# Fitting a nanobody to an anti-anti-sigma factor

How can a binder cover greasy helical side chains while accommodating the charged groups around them? This is the problem posed by a site on the anti-anti-sigma regulatory factor from Thermaerobacter, where valines, isoleucines and a loop phenylalanine lie among acidic residues.

Target sequence: MDDVLQLPAGSGHRLLLNGDLDFERAERIAAALQRYAGGPVVLDLSRCQFIDSTGIGVLVDALRSYAARGIEVTAVRVRPAVFEVLEIVGAVDVFGRGLFEIVLDEGEDA

Starting nanobody (VHH) sequence: QVQLVESGGGMVQPGGSLRLSCAASGFTFSSHIMSWVRRAPGKGPEWVSTILLKEDSTYYADSVKGRFTISRDNAKNTLYLQMNSLKPEDTALYYCARLDINKEDYHPLDHWGQGTQVTVSS

Predicted complex (target, then binder):
């Protein structure tokens, strides 16, 4: 039922989005991402098969918010189709290609 | 039928300014992410700027940040690019582009206009 699973990862956490980042989930996911205030974070979108225009906004806002708050994002894990969308809109260029890890398998919740 | 028509290009000296417009029709403009892309002579496409659904959610390529401003007027179905402090390396054919995504047809589509030429030379 949770839209974002917070999992331990080294000295910080992996925030695993439990489904697509779309209009239906955008508000709840945005709130969950904003509530995070821990150490270094991996944003894990490996269960996200689809991202819509609202979802792109949520992701961009979260990355900007973490940067402004001094929270290190160590990786953004995305599937190829989502990466392509982010590349087309220029988000990959703006946040740095090395930030994005392209994955083929869905992330585990343990 | 989706149509994107760019205008406002021209010849200017270095340091000059131009404002590009992109008139959109055939779709719900306010529901789409829009981008500017440019093609310099002999080069492939270069992403310039994107505006999201929120009008103040904008971002830019490093090469134009601080000099260019993307904006939209959803009531007029028009996308803009204000270009200040133009440099010779900004010379290119400028296109507006639409990102079309939905769950039924998840294919980002690059609908492009025919472009408007910007030439910066002394």
């Amino acid at each position: 039922m949770d839209d974002v699973l917070q999992l331990p990862a080294g000295s910080g956490h992996r925030l695993l989005l439990n489904g697509d980042l779309d209009f239906e989930r955008a508000e709840r996911i945005a709130a969950a991402l904003q509530r995070y205030a821990g150490g270094p974070v991996v944003l894990d979108l490996s269960r996200c098969q689809f991202i819509d225009s609202t979802g792109i906004g949520v992701l961009v806002d979260a990355l900007r918010s973490y940067a402004a708050r001094g929270i290190e994002v160590t990786a953004v894990r995305v599937r190829p189709a989502v990466f392509e969308v982010l590349e087309i809109v220029g988000a990959v260029d703006v946040f740095g290609r090395g930030l994005f890890e392209i994955v083929l398998d869905e992330g585990e919740d343990a | 039928q989706v149509q994107l028509v760019e205008s406002g290009g021209g010849m200017v000296q270095p340091g000059g300014s131009l404002r590009l417009s992109c008139a959109a029709s055939g779709f719900t403009f306010s529901s789409h992410i829009m981008s500017w892309v440019r093609r310099a002579p002999g080069k492939g496409p270069e992403w310039v700027s994107t505006i999201l659904l929120k009008e103040d959610s904008t971002y830019y390529a490093d090469s134009v940040k601080g000099r260019f401003t993307i904006s939209r007027d959803n009531a007029k179905n028009t996308l803009y690019l204000q270009m200040n402090s133009l440099k010779p390396e900004d010379t290119a054919l400028y296109y507006c582009a639409r990102l079309d995504i939905n769950k039924e047809d998840y294919h980002p589509l690059d609908h492009w206009g025919q472009g408007t030429q910007v030439t910066v030379s002394s």

Numbering runs sequentially along each chain and follows no antibody scheme. All structures and binding effects here are computed, not measured. Each trial edits the reference, meaning the best design so far.

## CDR3 and CDR2 around the target's Phe50 and Ser53

How would binding shift if the binder took on K103W?

Prediction: It would likely weaken sharply. In CDR3, the binder's Lys103 forms salt bridges with the target's Asp20 and Asp22 and rests against its Phe50. With tryptophan, the model finds no reliable binding arrangement, perhaps because of both lost charge and added bulk.

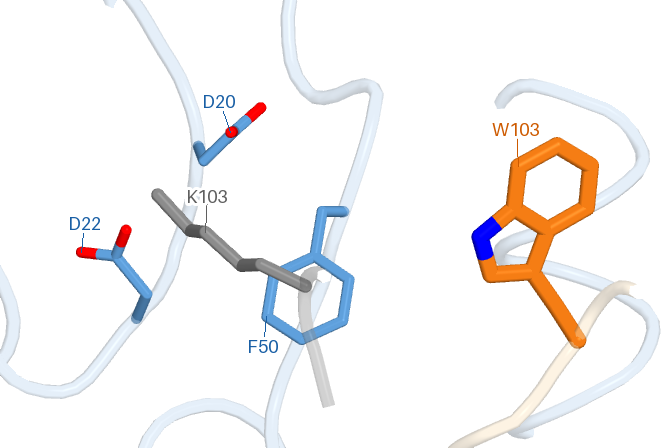
K103W laid onto the earlier pose, with the old side chain gray, the new one orange, and the target's Asp20, Asp22 and Phe50 blue. Only one of the repeated predictions is pictured each time, with dashes for its possible hydrogen bonds; a bond that most other predictions lack is treated as absent in the text.

Relative to the reference, would K103M be expected to raise or lower binding?

Prediction: Lower it, most likely. Methionine keeps the contact with the target's Phe50 but cannot form salt bridges. Since it resembles lysine in shape, the result suggests that positive charge is useful beside this acidic patch.

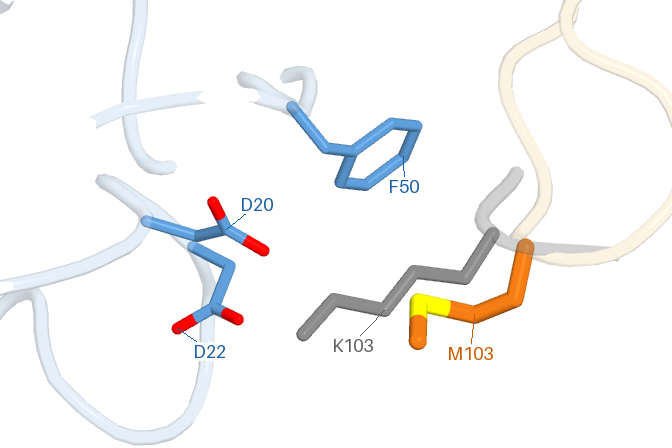
K103M beside the target's Asp20, Asp22 and Phe50.

True or false: the L53Y variant would outperform the reference.

Prediction: False, it would fall far short. The binder's Leu53, in CDR2, lies against the target's helical Ser53. The tyrosine variant cannot be placed with confidence, possibly because a long, rigid ring fits poorly so near the helix.

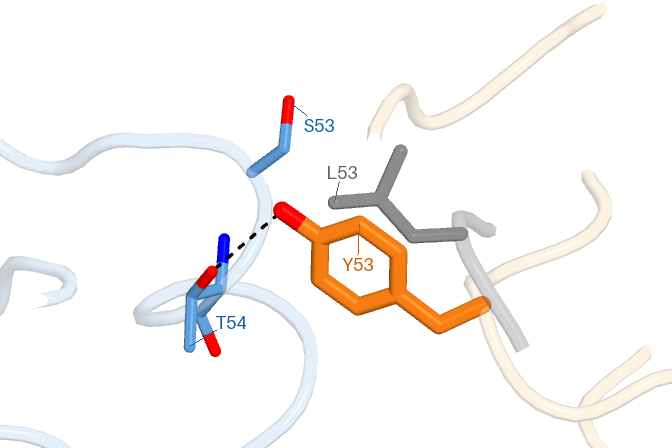
L53Y with the target's Ser53 and Thr54.

How would binding respond to N102I?

Prediction: It would likely weaken. Asn102 in the binder's CDR3 only grazes the target's Phe50, and isoleucine makes no lasting contact. The contacts explain little, though a position facing water may prefer a polar side chain.

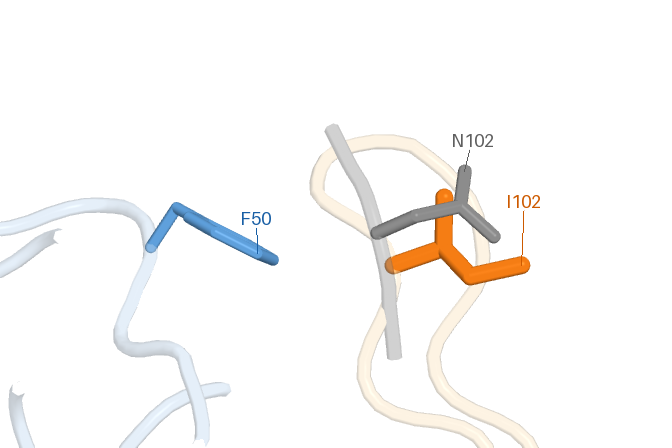
N102I near the target's Phe50.

Would L53Q, Y59S and I101W together raise or lower binding?

Prediction: Lower it, most likely by a wide margin. In the reference, the binder's Leu53 meets the target's Ser53, and its Ile101 meets the target's Asp52. Tyr59 of CDR2 hydrogen-bonds to the backbone of the target's Val89 and covers that residue along with Gly90, Ala91 and Val94. The variant yields no dependable complex, and the loss cannot be assigned to one edit.

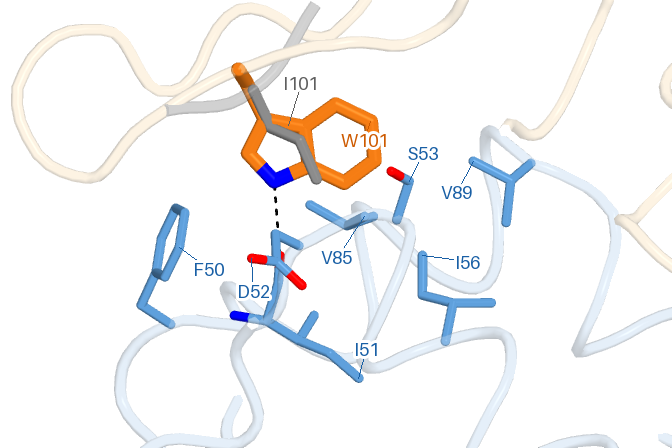
I101W among the target's Phe50, Asp52, Ile56 and Val85.

True or false: combining Y59S, I101L and N102Q would beat the reference.

Prediction: False, it would do far worse. The binder gives up the ring lying over the target's Val89 while changing the CDR3 residues beside the target's Asp52 and Phe50, and its placement becomes uncertain. Y59S is shared with the previous trial, which makes it a suspect without isolating it.

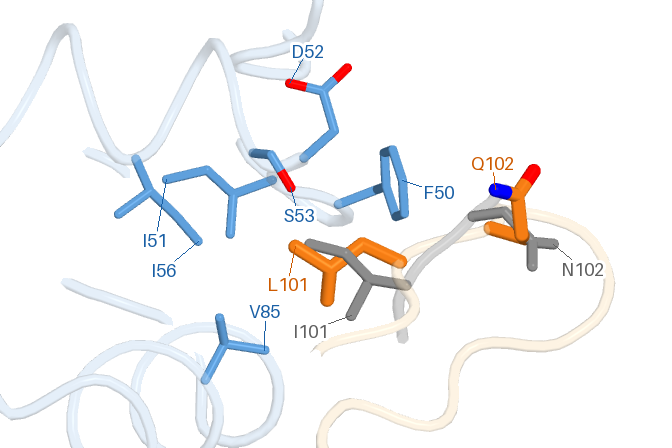
I101L and N102Q near the target's Phe50, Asp52 and Val85.

## CDR2 along the helix bearing the target's Val60 and Asp61

How would binding shift with K54Y?

Prediction: It would probably weaken greatly. The binder's Lys54 forms a salt bridge with the target's Asp61, and the tyrosine variant has no convincing docked position. A neutral ring cannot replace that charge pairing, which may help hold CDR2 against the helix.

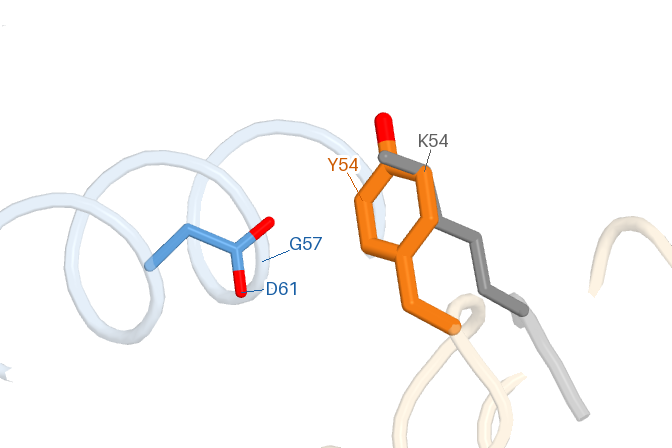
K54Y with the target's Gly57 and Asp61.

Compared with the reference, would S31Y, L52Y and L53N raise or lower binding?

Prediction: Lower it, probably by a lot. Ser31 of CDR1 brushes the target's Ser53, while CDR2's Leu52 and Leu53 sit against the target's Val60 and Ser53, respectively. After the edits, the model cannot settle on a complex. The new rings may crowd the helix, or asparagine may pack less well than leucine.

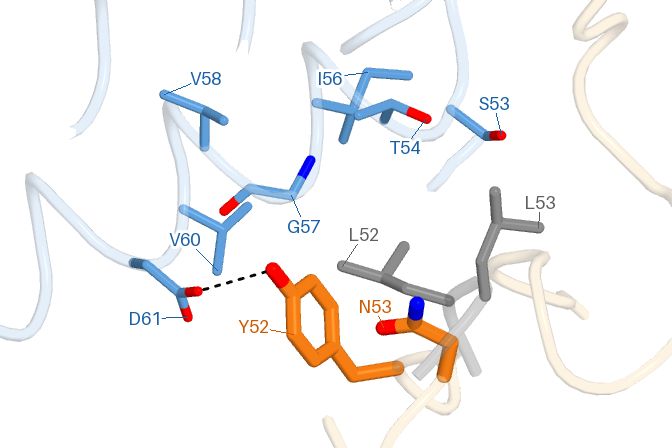
L52Y and L53N alongside the target's Ser53, Gly57, Val60 and Asp61.

## CDR3 and the helix bearing the target's Val85

True or false: H107R would outperform the reference.

Prediction: True, it would be expected to bind better. Neither histidine nor arginine at this binder position holds a steady contact, and the binder's Lys103 loses its bridge to the target's Asp20. The contacts therefore do not explain the gain, although extra positive charge may suit an acidic target. H107R is carried forward.

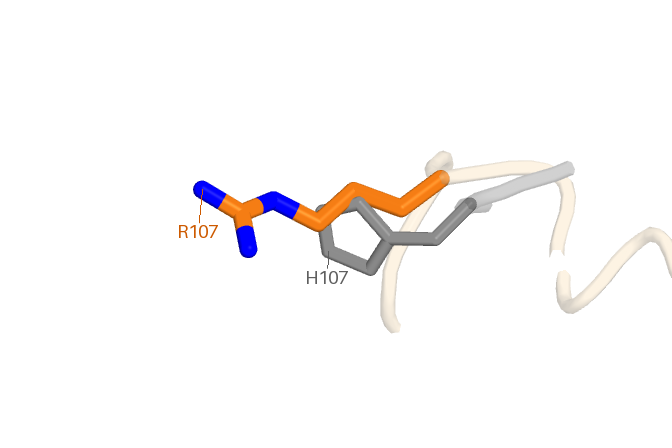
H107R, with no target residue close enough to be drawn.

How would binding shift if this new reference took on D110L?

Prediction: It would probably strengthen. The binder's Asp110 scarcely reaches the target's Ile88, whereas leucine nestles against it, plausibly a better partner for a hydrocarbon side chain. The binder's Arg107 also gains a salt bridge with the target's Glu84, and its Tyr106 now meets the target's Gln49. D110L joins H107R in the reference.

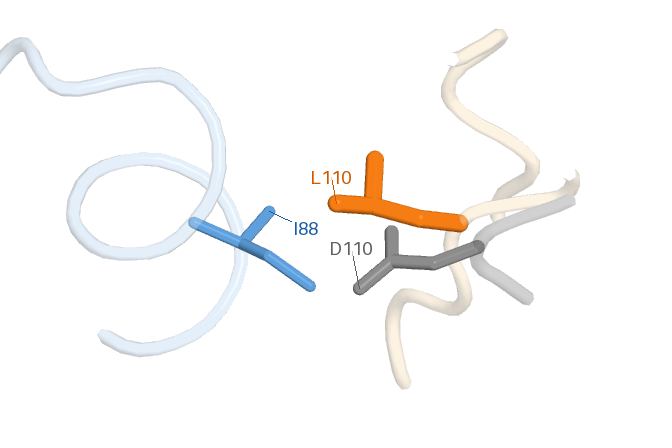
D110L beside the target's Ile88.

Would I101L alone be expected to raise or lower binding?

Prediction: Lower it, most likely. The binder's Ile101 now touches the target's Phe50, Asp52 and Val85, and leucine touches the same residues, so the contacts offer no explanation. Isoleucine branches closer to the backbone, which may give a better fit or a steadier loop.

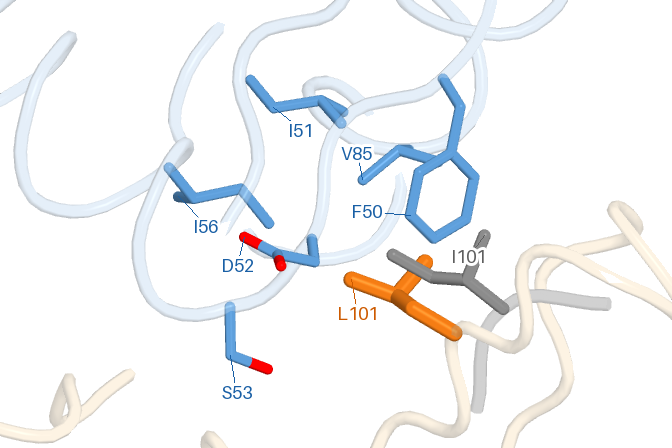
I101L among the target's Phe50, Asp52, Ile56 and Val85.

True or false: D105L would improve on the reference.

Prediction: False, it would underperform. The binder's Asp105 skims the target's Ala81, but leucine finds no stable partner. A new contact between framework Trp47 and the target's Asp93 does not compensate. Replacing aspartate with leucine may pay only where the leucine reaches a nonpolar surface, as it does in D110L.

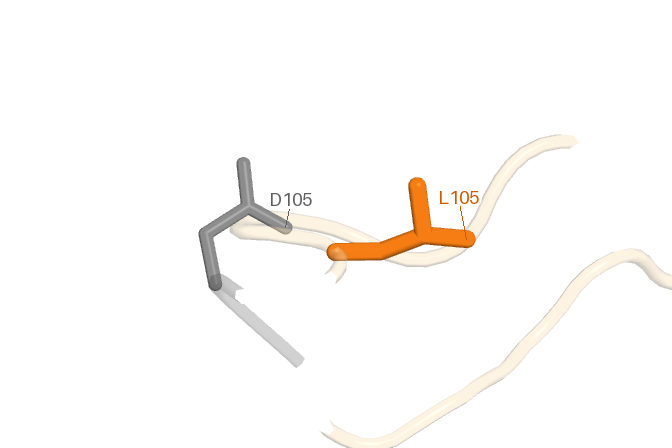
D105L, with the old binder laid onto the new pose and no target residue near enough to draw.

## CDR2 and CDR3 from the target's Val89 to its Phe50

How would binding change with T50K, Y106F and R107G together?

Prediction: It would likely drop steeply. In the reference, CDR2's Thr50 touches the target's Val89 and hydrogen-bonds to its backbone. The binder's Tyr106 lies on the target's Gln49 and Phe50, and its Arg107 pairs with the target's Glu84. No trustworthy complex emerges for the variant. Burying a lysine and removing a salt bridge are both plausible costs, but this trial cannot separate them.

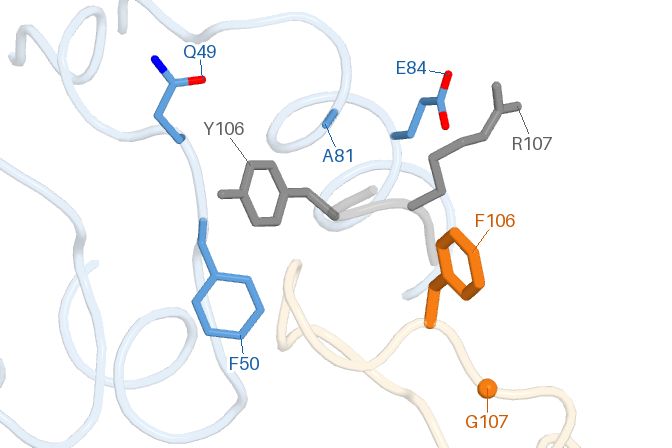
Y106F and R107G laid onto the earlier pose, with the target's Gln49, Phe50, Ala81 and Glu84.

Relative to the reference, would T50F, L53N and Y106S raise or lower binding?

Prediction: Lower it, most likely. The new phenylalanine spreads over the target's Val89, Gly90 and Ala91 but lacks threonine's hydrogen bond. Asparagine lets go of the target's Ser53, and serine trades the target's Gln49 and Phe50 for a faint touch on Ala81.

Neighbouring binder residues shift too: Trp47, Leu52 and Tyr59 gain contacts, but Trp47 stops packing against the target's Val89, and Tyr59 loses both its bond to that residue's backbone and its contact with the target's Gly90. Added packing may be a poor exchange for hydrogen bonds here, though no edit is isolated.

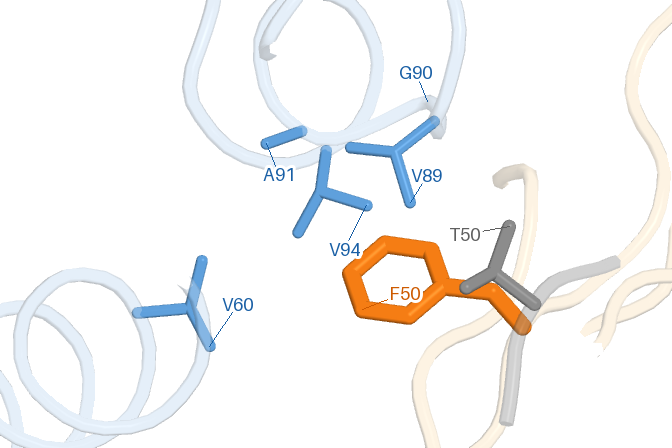
T50F with the target's Val60, Val89, Gly90, Ala91 and Val94.

True or false: the Y59D variant would bind better than the reference.

Prediction: False, it would fare much worse. The binder's Tyr59 bonds to the backbone of the target's Val89 and covers the target's Gly90, Ala91 and Val94. With aspartate, the binding arrangement is no longer well defined. A short, charged side chain probably supplies neither the reach nor the nonpolar surface, consistent with both trials containing Y59S.

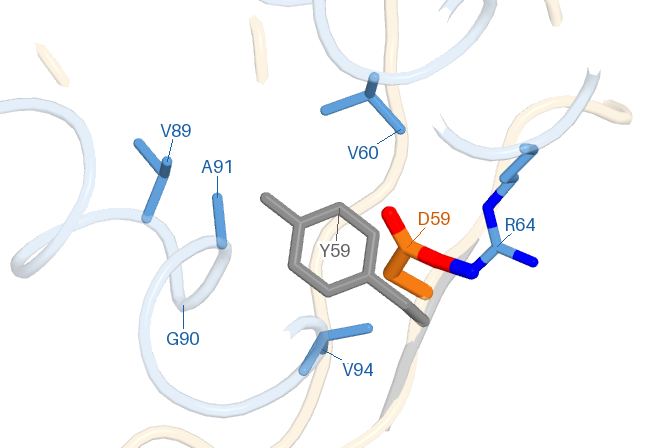
Y59D near the target's Arg64, Val89, Gly90, Ala91 and Val94.

How would binding shift if the binder took on P108V?

Prediction: It would likely weaken a great deal. CDR3's Pro108 fits against the target's Glu84, Val85 and Ile88, and valine loses the Val85 contact. The binder's Leu99, Ile101 and Arg107 also part from the target's Val89, Asp52 and Glu84, respectively, despite new contacts for the binder's Ile33 and Trp47. Such scattered losses suggest that proline's ring holds CDR3 in shape.

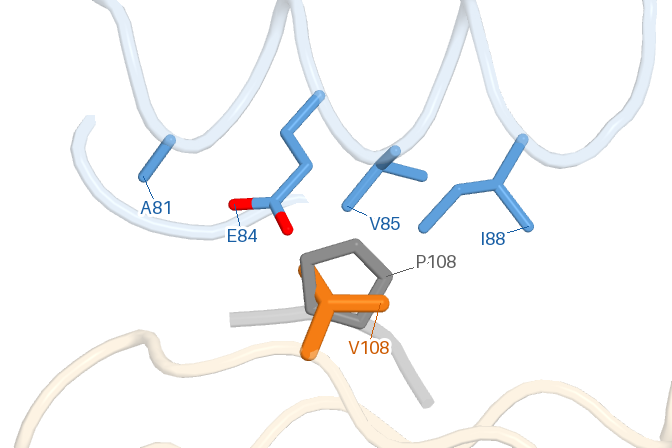
P108V with the target's Ala81, Glu84, Val85 and Ile88.

Would L52Q, L53H and Y106L be expected to raise or lower binding?

Prediction: Lower it, probably severely. Polar residues replace the CDR2 leucines that meet the target's Val60 and Ser53, and CDR3 loses the ring beside the target's Gln49 and Phe50. The model cannot place this variant reliably. Poorer CDR2 packing would fit the earlier trials, but remains an inference.

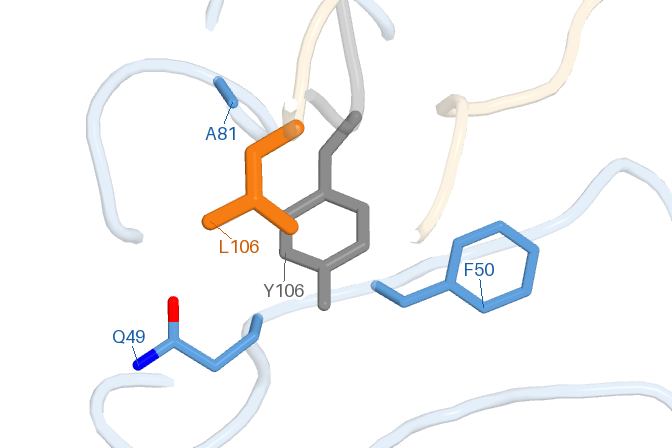
Y106L beside the target's Gln49, Phe50 and Ala81.

True or false: N102D, K103R and Y106G together would outperform the reference.

Prediction: True, the variant would likely bind better. In this reference, the binder's Asn102 and Lys103 have no persistent target contact. The new Arg103 leans on the target's Phe50, with no salt bridge seen, and the new Asp102 just reaches the same ring. Glycine replaces tyrosine's packing with light touches on the target's Gln49, Phe50, Ala81 and Val85. It may let the loop settle so that arginine can pack, but the credit belongs to the combination, and all three edits are kept.

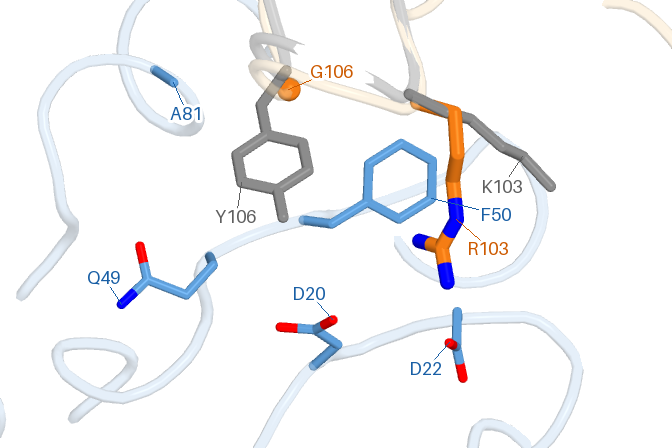
Y106G and K103R with the target's Asp20, Asp22, Gln49, Phe50 and Ala81.

## The whole interface

The best design overall carries N102D, K103R, Y106G, H107R and D110L, all in CDR3. It is predicted to bind far better than the starting nanobody, through a confidently modelled interface.

Final sequence: QVQLVESGGGMVQPGGSLRLSCAASGFTFSSHIMSWVRRAPGKGPEWVSTILLKEDSTYYADSVKGRFTISRDNAKNTLYLQMNSLKPEDTALYYCARLDIDREDGRPLLHWGQGTQVTVSS

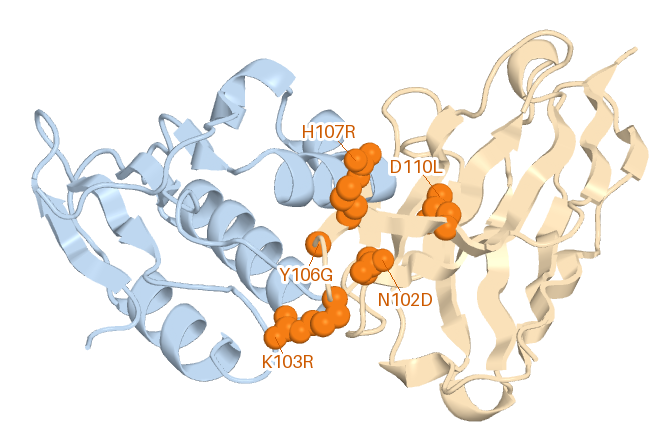
The final complex, with the target pale blue, the binder pale orange, and side chains that differ from the start as orange spheres.

What does this target want from a binder?

The predictions favor keeping the binder's Trp47, Thr50 and Tyr59, which combine packing with hydrogen bonds to the backbone of the target's Val89. Along the neighbouring helix, they favor aliphatic side chains at binder positions 52 and 53, and a positive Lys54 opposite the target's Asp61. The binder's Ile33 and Leu99 add packing, though, like Trp47, they go untested.

In CDR3, the predictions favor isoleucine at 101, proline at 108, arginine at 107 facing the target's Glu84, and leucine at 110 against the target's Ile88. Binder position 103 does best with a long, positive side chain beside the target's Phe50. The binder's Asp102 and Gly106 are supported only together with Arg103.

They disfavor aromatic rings at binder positions 53, 54 and 103, short polar replacements for its Tyr59, and greasy side chains at 102 or 105, where these find nothing steady to pack against.